# Fitting a nanobody to a DUF2059 domain-containing protein

A protein surface that mixes charges, aromatic rings and loop backbone poses an awkward chemical problem. Its nonpolar parts gain from being covered, but its polar groups lose contact with water in the process and need new partners at the right distance and angle. The site considered here, on a DUF2059 domain-containing protein from Pseudomonadota, is such a surface.

The target sequence: MLATCTTVALAWAGHAVAAETPMVTGEQWTKSSEDVKKAYLIGMVNLMQVEVAYGGNNPPSDAQSFLPRLAKGLQGQTLDSVREGLNRWYGANPGRLQRPVLETIWFEMAVPGLKK

The starting nanobody: QVQLQESGGGLVQAGGSLRLSCAASERPVSRIAMGWYRQAPGKEREFVATIYFSRSADYADSVKGRFTISRDNAKNTVYLQMNSLKPEDTAVYYCAAEDPYGPSDTLYWGQGTQVTVSS

Here is the predicted structure of the unmutated complex.
């Protein structure tokens, strides 16, 4: 089972996507190549782009919704700046490698961006 | 807004055990990251353990193998089981929560519970 956790893109066979796909953590992130890290982030960004497209000219009315707030908090970031920020954070926090990457992005990068 | 209430602190001899509890309200503990920090007199607050919504956990090196964090969703409570306690573990222990649906700039803290380990 641990082998399936190292290849997130290959975890589709025979599994219910939402229930059985493990979260990508700092442990997997720090062991991944920079290209794999970039591909992961592109998936996240594409999801945010879909949310923006369906919202049209009307921003989300519920400021407590995770995805619209994530997108807003990451305004001004690039794929490279998020990737490098995660590399730095996990490098500086080796005791926190079990933290899900999306939680790290949210609390360490998006939340500070919402304060502006 | 999540609210946290700690309990279970006290005085214990070295080598003994305690279990701390952190009861949460307003949010299911299964949907937030919760953890324990501690502050000894004259020292900065330091990380002890965190359990993530995914059930994975991280521990400070100083407590690995002795402390275990766990979650009881039915009681909406997170526990810290502390075994093989040492005088160096003496501190005020704080429960903390990170809620992705809460206010954007707020880490939630409990009031703290004193743990004293006598030699």
């Amino acid at each position: 089972m641990l082998a399936t956790c190292t290849t997130v893109a290959l975890a589709w066979a025979g599994h219910a996507v939402a229930a059985e796909t493990p979260m990508v953590t700092g442990e997997q992130w720090t062991k991944s190549s920079e290209d794999v890290k970039k591909a992961y982030l592109i998936g996240m960004v594409n999801l945010m782009q879909v949310e923006v497209a369906y919202g049209g000219n009307n921003p989300p009315s519920d400021a407590q919704s995770f995805l619209p707030r994530l997108a807003k908090g990451l305004q001004g970031q690039t794929l490279d700046s998020v990737r490098e920020g995660l590399n730095r954070w996990y490098g500086a926090n080796p005791g926190r490698l079990q933290r899900p990457v999306l939680e790290t992005i949210w609390f360490e990068m998006a939340v500070p961006g919402l304060k502006k | 807004q999540v609210q946290l209430q700690e309990s279970g602190g006290g005085l214990v001899q070295a080598g003994g055990s305690l279990r701390l509890s952190c009861a949460a309200s307003e949010r299911p503990v299964s949907r937030i990251a919760m953890g324990w920090y501690r502050q000894a007199p004259g020292k900065e607050r330091e990380f002890v353990a965190t359990i993530y919504f995914s059930r994975s956990a991280d521990y400070a090196d100083s407590v690995k193998g002795r402390f275990t964090i766990s979650r009881d969703n039915a009681k909406n409570t997170v526990y810290l089981q502390m075994n093989s306690l040492k005088p160096e573990d003496t501190a005020v222990y704080y429960c903390a929560a990170e809620d992705p649906y809460g206010p954007s700039d707020t880490l939630y803290w409990g009031q703290g519970t004193q743990v004293t380990v006598s030699s």

Every structure and outcome described here comes from computational prediction, and none has been measured. Each mutant is compared with the baseline, the best design up to that point. Residues are numbered sequentially along each chain, without an antibody numbering scheme. All mutations are in the binder, whose three variable loops are CDR1, CDR2 and CDR3.

## The CDR2 and CDR3 loops

Q: What does leucine in place of Tyr52 do in CDR2?

A: It is computed to be unfavorable. Leucine trades an aromatic ring and a hydroxyl for a smaller, branched hydrocarbon. Neither the start nor the mutant is placed reliably on the target, so no contact can explain the difference.

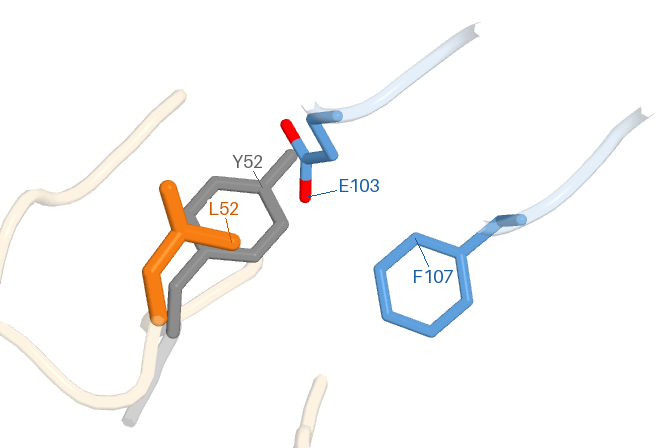
Leucine in place of Tyr52 near target Glu103 and Phe107, with the old binder laid onto the new pose; close-ups show the old side chain in gray, the new one in orange and target residues in blue. Only one of the repeated predictions is pictured each time, with dashes for its possible hydrogen bonds; a bond that most other predictions lack is treated as absent in the text.

Q: How does valine in place of Glu98, in CDR3, compare?

A: The calculation is about neutral, and the start remains the baseline. The mutation removes a negative charge, but with the docking uncertain both before and after, it says little about what that charge could do in a defined interface.

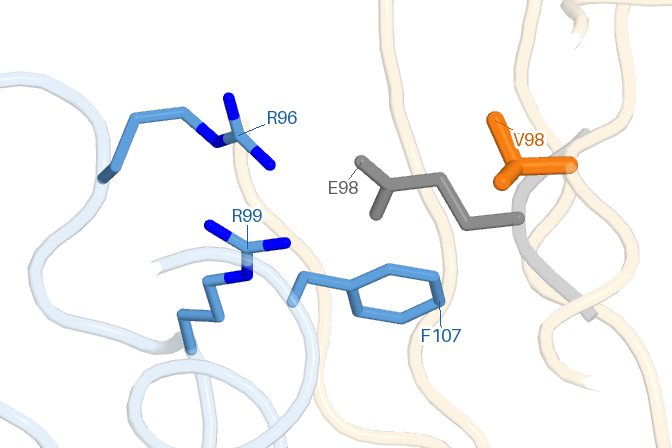
Valine in place of Glu98, with target Arg96, Arg99 and Phe107.

Q: What about lysine in place of Tyr52 together with histidine in place of Asp58?

A: The pair is disfavored by the calculation. CDR2 becomes more positive, gaining an amine and losing a carboxylate. There is still no trustworthy binding geometry, and the effects of the two mutations cannot be separated.

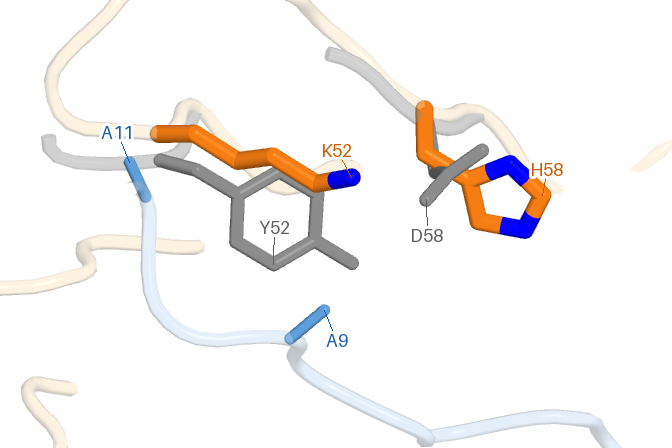
Lysine in place of Tyr52 and histidine in place of Asp58, with target Ala9 and Ala11 and the old binder laid onto the new pose.

Q: What happens with glycine in place of Thr106, in CDR3?

A: This is computed to be favorable, and Gly106 enters the baseline. The nanobody now has a defined placement, yet the glycine makes no consistent contact with the target. The benefit may be indirect: threonine's branched side chain restricts the backbone, whereas glycine permits turns that could bring neighboring residues into position.

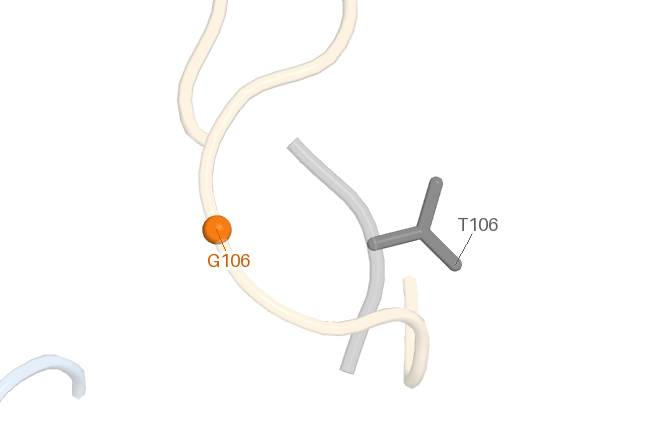
Glycine in place of Thr106, with the old binder laid onto the new pose and no target residue near enough to draw.

Q: Does phenylalanine in place of Tyr59, in CDR2, make a difference?

A: It is computed to be roughly neutral, so tyrosine stays. Either ring only grazes target Gly95, which suggests that the hydroxyl distinguishing them has little to do at this interface.

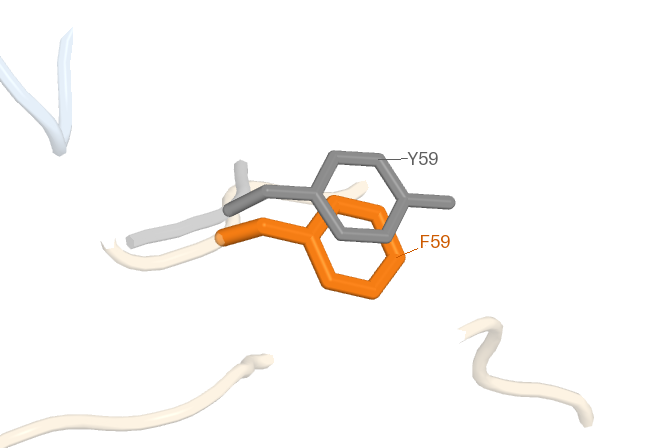
Phenylalanine in place of Tyr59, with no target residue near enough to draw.

Q: How does isoleucine in place of Asp99, in CDR3, fare?

A: The calculation disfavors it. Binder Asp99 only brushes target Phe107, yet the mutant loses its reliable placement. So light a contact does not explain the result; aspartate may instead help shape the loop in a way that a branched hydrophobic residue cannot.

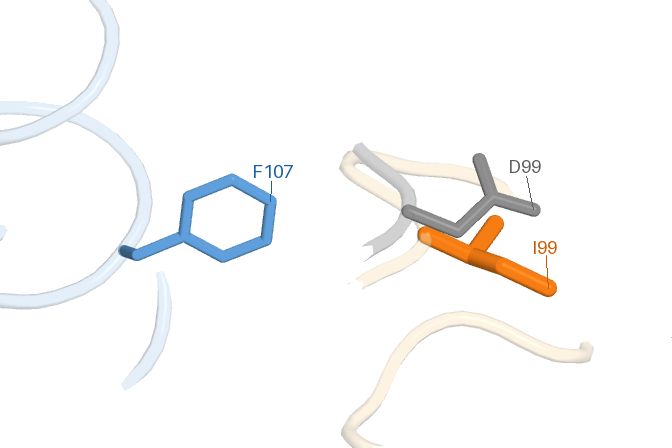
Isoleucine in place of Asp99 near target Phe107, with the mutant laid onto the baseline pose.

## CDR2 and the target loop from Gly95 to Pro100

Q: What is the effect of glutamate in place of Asp58?

A: It is computed to be strongly unfavorable. Binder Asp58 rests against target Gly95, Arg96 and Gln98 and forms hydrogen bonds to the backbone of target Leu97, Gln98 and Arg99. With glutamate, the docking becomes uncertain.

Consecutive backbone NH groups can form a cradle for a carboxylate, with little freedom to adjust to it. Glutamate keeps the charge but adds a methylene, which probably carries the carboxylate past the spot where those groups converge.

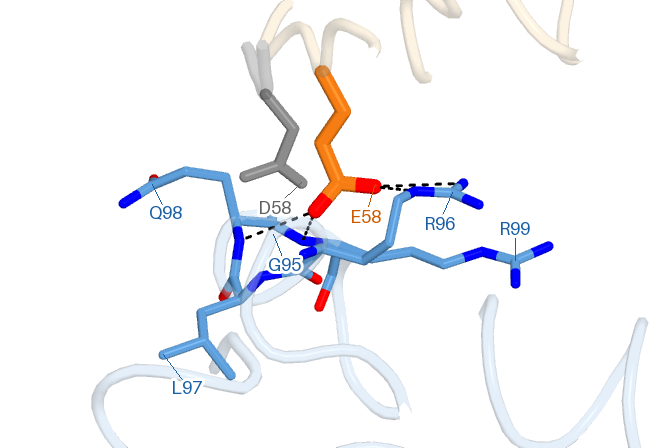
Glutamate in place of Asp58, with the target loop from Gly95 to Arg99.

Q: What follows from arginine in place of Thr50?

A: The mutant is strongly disfavored by the calculation. Binder Thr50 makes only glancing contact with target Arg96, and no dependable complex emerges with arginine. A long, positive side chain here plausibly both crowds and repels the target's own arginine.

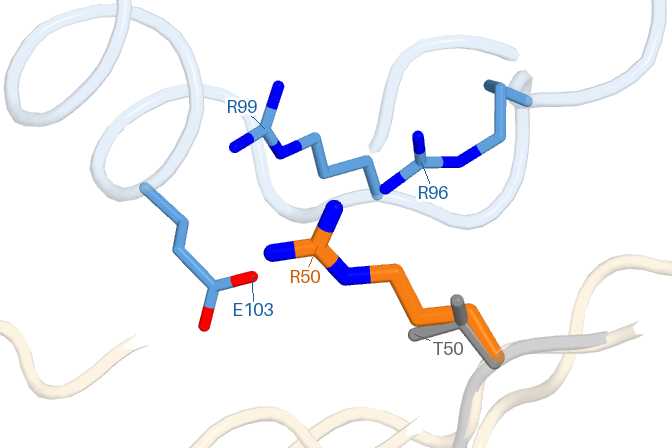
Arginine in place of Thr50 near target Arg96, Arg99 and Glu103, with the mutant laid onto the baseline pose.

Q: How does tryptophan in place of Tyr52 compare with the baseline?

A: It is computed to be unfavorable. Binder Tyr52 hydrogen-bonds to target Arg96 while lying against target Gln98, Arg99 and Pro100. The mutant's position is too uncertain to assign contacts. Tryptophan retains a flat aromatic face, but its larger ring and differently placed polar group may fit this loop less well.

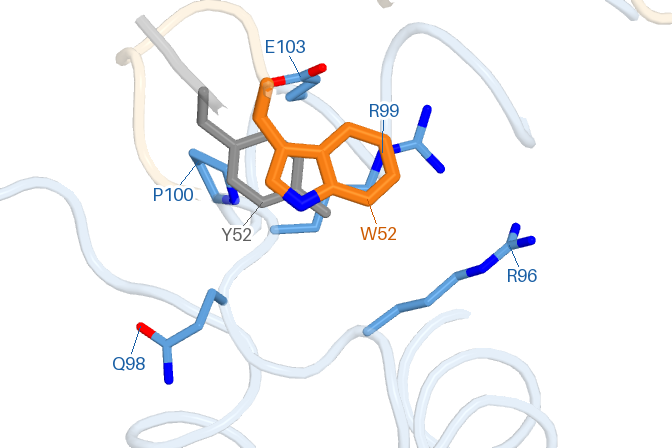
Tryptophan in place of Tyr52, with target Arg96, Gln98, Arg99, Pro100 and Glu103.

Q: What does leucine in place of Tyr52 do now that the binder carries Gly106?

A: The calculation strongly disfavors it. This time there is a defined interface to lose, and the mutant does not hold a clear position. Leucine cannot supply the hydrogen bond to target Arg96, and its branched shape is probably a poor substitute for a ring against the loop.

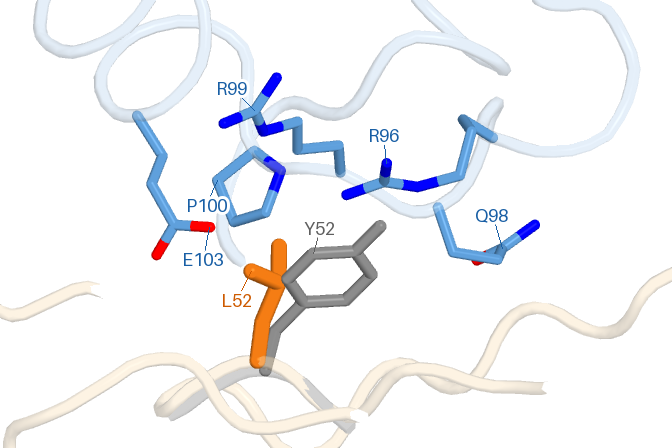
Leucine in place of Tyr52 near target Arg96, Gln98, Arg99 and Pro100, with the mutant laid onto the baseline pose.

Q: And arginine in place of Tyr52?

A: This is computed to be strongly unfavorable too. Tyrosine's contacts give way to an unresolved placement. Although arginine has a flat end and can form hydrogen bonds, it would bring positive charge close to target Arg96 and Arg99, a likely source of repulsion.

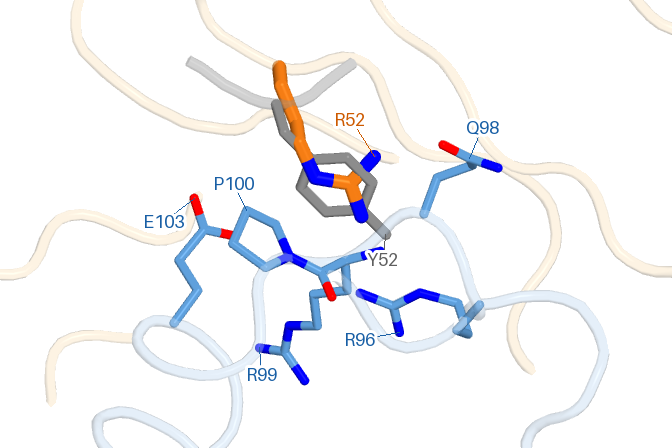
Arginine in place of Tyr52, with target Arg96, Gln98, Arg99, Pro100 and Glu103.

Q: What about phenylalanine in place of Tyr52?

A: It is strongly disfavored by the calculation. Only the hydroxyl is removed, yet the binder no longer docks convincingly, which points to the hydrogen bond with target Arg96. Taken together, the substitutions suggest that this position needs both a ring and a well-placed, uncharged polar group. Tryptophan comes closest to that description and has the milder penalty. The same loss of a hydroxyl is neutral at binder Tyr59, so whether a mutation is conservative depends on its surroundings.

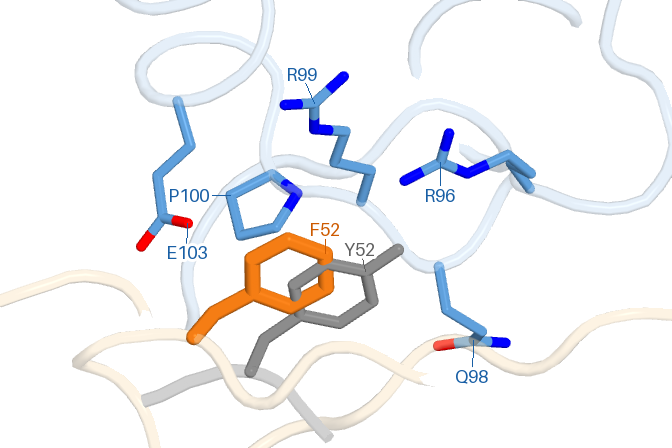
Phenylalanine in place of Tyr52, with target Arg96, Gln98, Arg99, Pro100 and Glu103.

Q: How does leucine in place of Asp58 fare?

A: The mutation is computed to be strongly unfavorable. Leucine resembles aspartate in outline, but its side chain cannot accept hydrogen bonds from the backbone of target Leu97, Gln98 and Arg99. The mutant has no settled placement, suggesting that shape alone is insufficient.

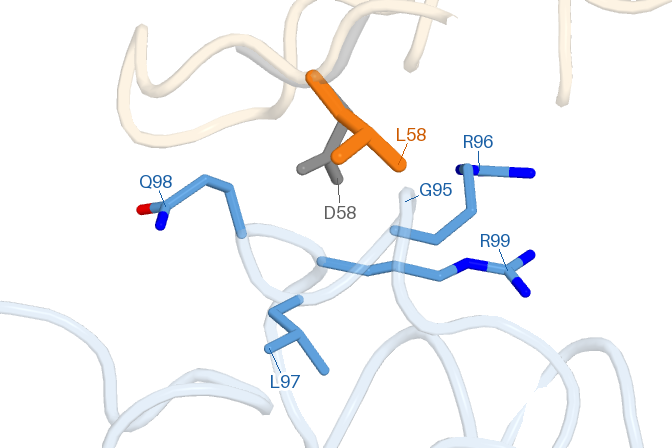
Leucine in place of Asp58 near target Gly95 to Arg99, with the mutant laid onto the baseline pose.

Q: What happens with alanine in place of Asp58?

A: The calculation strongly disfavors it. The docking is again unclear, although alanine is unlikely to crowd anything, so the missing hydrogen bonds are the probable cause. Alongside glutamate and leucine, it implies that the target loop needs a carboxylate at aspartate's reach. The baseline still differs from the start only by Gly106.

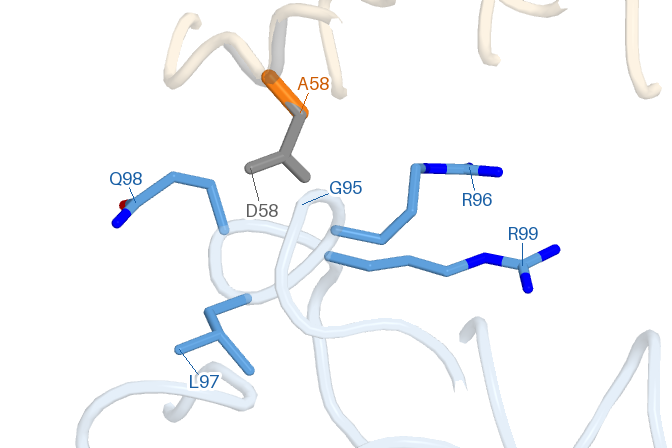
Alanine in place of Asp58 near target Gly95 to Arg99, with the mutant laid onto the baseline pose.

## The target's helical face and its surroundings

Q: What does arginine in place of Leu107 do in CDR3?

A: It is favored by the calculation, and Arg107 joins the baseline. Leucine has no lasting contact with the target, whereas arginine forms a salt bridge with target Glu108 and lies against target Phe107. These gains appear to outweigh its closeness to the positive charge of target Arg99. Elsewhere, binder Tyr37 in the framework gains a hydrogen bond to target Arg96, while binder Ser56 loses its bond to the backbone of target Gln98.

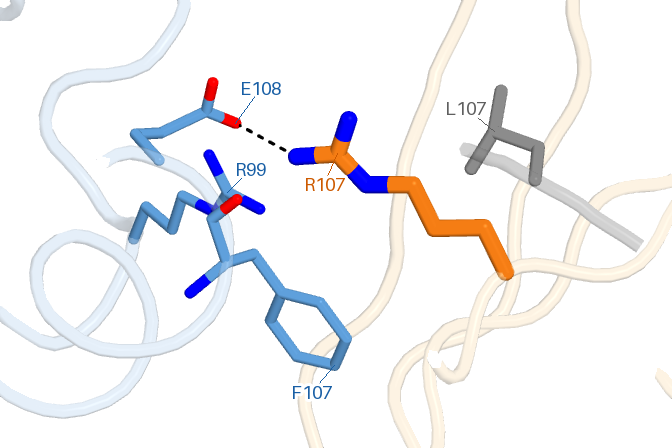
Arginine in place of Leu107, with target Arg99, Phe107 and Glu108.

Q: What is the effect of tyrosine in place of Glu98?

A: It is computed to be strongly unfavorable. Binder Glu98 makes a salt bridge with target Arg99 and leans on target Phe107, despite the nearby negative charges of target Glu103 and Glu108. Tyrosine removes the charge, adds bulk and leaves the placement in doubt; either change could be responsible. Valine's earlier neutrality may simply reflect a design with no defined interface to disturb.

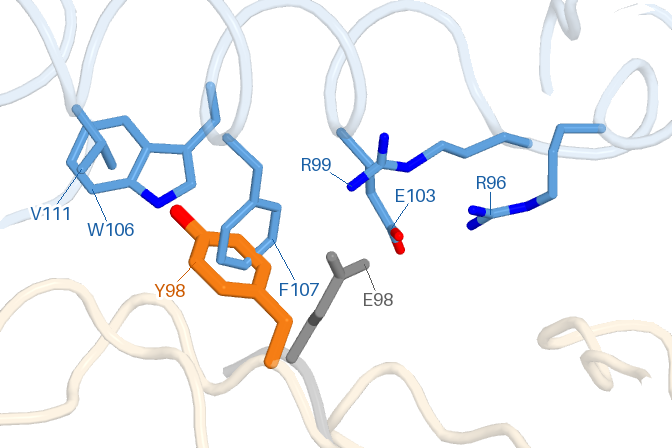
Tyrosine in place of Glu98 near target Arg99, Glu103, Trp106 and Phe107, with the mutant laid onto the baseline pose.

Q: How does serine in place of Ala33, in CDR1, fare together with threonine in place of Ala57, in CDR2?

A: The pair is computed to be strongly favorable, and both are carried forward. Binder Ala33 hardly reaches target Glu103, while serine's hydroxyl forms a hydrogen bond to it. Binder Thr57, like the alanine before it, only skims target Gln98.

Other contacts shift as well. Binder Phe53 now meets target Pro100, binder Ser54 meets target Met23, and binder Ser56 regains its hydrogen bond to the backbone of target Gln98. In exchange, binder Pro100 leaves target Phe66, and binder Tyr101 leaves target Gln64. The new serine bond is an appealing explanation, but threonine could also influence the shape of CDR2, and neither mutation is tested alone.

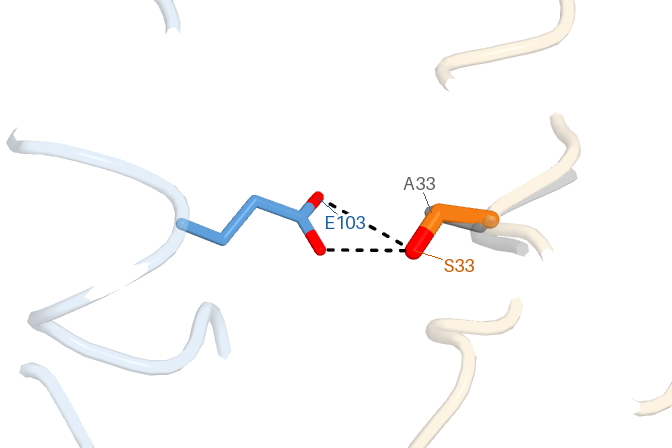
Serine in place of Ala33, with target Glu103.

Q: Does threonine in place of Asp105, in CDR3, change the picture?

A: The calculation finds little difference, and aspartate stays. Its salt bridge with target Lys115 is exchanged for threonine's contact with target Val111, and binder Arg107 comes away from target Phe107. The gains and losses seem to roughly cancel.

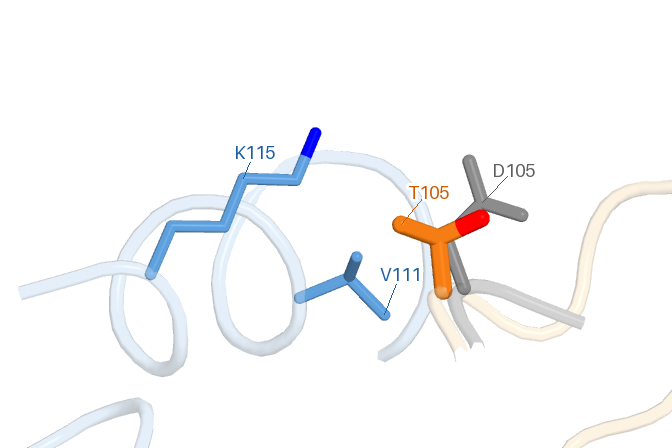
Threonine in place of Asp105, with target Val111 and Lys115.

Q: What about isoleucine in place of Ser54, in CDR2, combined with alanine in place of Arg107?

A: The combination is strongly disfavored by the calculation. Binder Ile54 keeps the contact with target Met23 and also reaches target Pro100, but binder Phe53 loses both and moves against target Phe66. Binder Tyr52 trades contact with target Gln98 for target Glu103, and binder Asp58 gains a salt bridge with target Arg96.

Binder Ala107, meanwhile, replaces none of arginine's interactions with target Glu108 and Phe107. That loss is a plausible contributor, given arginine's earlier benefit, but its cost cannot be separated from that of the isoleucine.

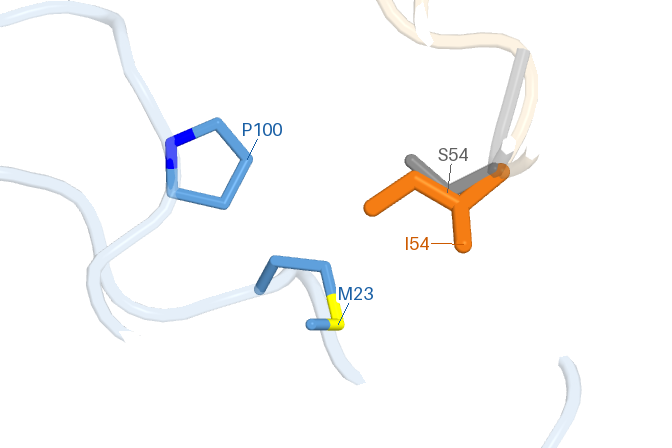
Isoleucine in place of Ser54 near target Met23 and Pro100, with the old binder laid onto the new pose.

## The whole interface

The best design in the series has serine in place of Ala33, threonine in place of Ala57, glycine in place of Thr106 and arginine in place of Leu107. The calculation strongly favors it over the start, and its interface is predicted with confidence.

Its sequence: QVQLQESGGGLVQAGGSLRLSCAASERPVSRISMGWYRQAPGKEREFVATIYFSRSTDYADSVKGRFTISRDNAKNTVYLQMNSLKPEDTAVYYCAAEDPYGPSDGRYWGQGTQVTVSS

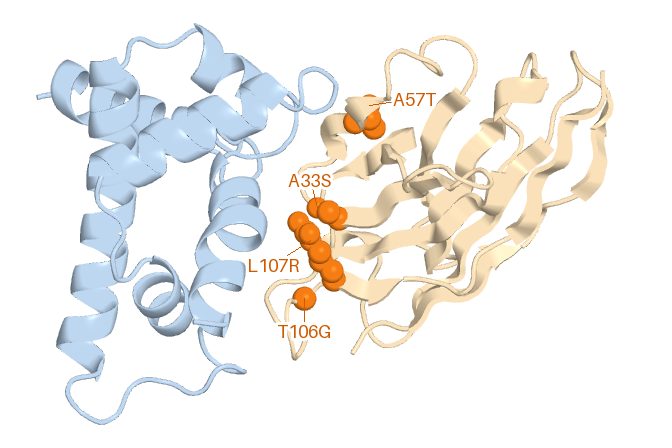
The final complex, with the target in pale blue, the binder in pale orange and the side chains that differ from the start as orange spheres.

The predictions favor a binder that matches the target loop from Gly95 to Pro100 precisely. That means aspartate at binder position 58 to meet the backbone, and tyrosine at 52 to lie along the loop and bond to target Arg96. Binder Tyr37 and Phe47 also engage that arginine, while binder Phe53 and Ser54 cover target Met23.

Toward the helices, they favor complementary charges: binder Glu98 for target Arg99 and binder Arg107 for target Glu108, both resting on target Phe107. Binder Pro100 adds contact with target Trp106 and Phe107, and binder Tyr101 with target Ala63 and Phe66. Within the binder, glycine is preferred at 106, probably for loop shape, and the small hydroxyl-bearing Ser33 and Thr57 are favored as a pair. Position 59 tolerates phenylalanine, and 105 tolerates threonine.

On the binder, the predictions argue against lengthening or neutralizing Asp58, replacing Tyr52 even with another aromatic residue, and putting arginine at 50, tyrosine at 98 or isoleucine at 99. Above all, they favor polar groups that sit exactly where the target can pair with them.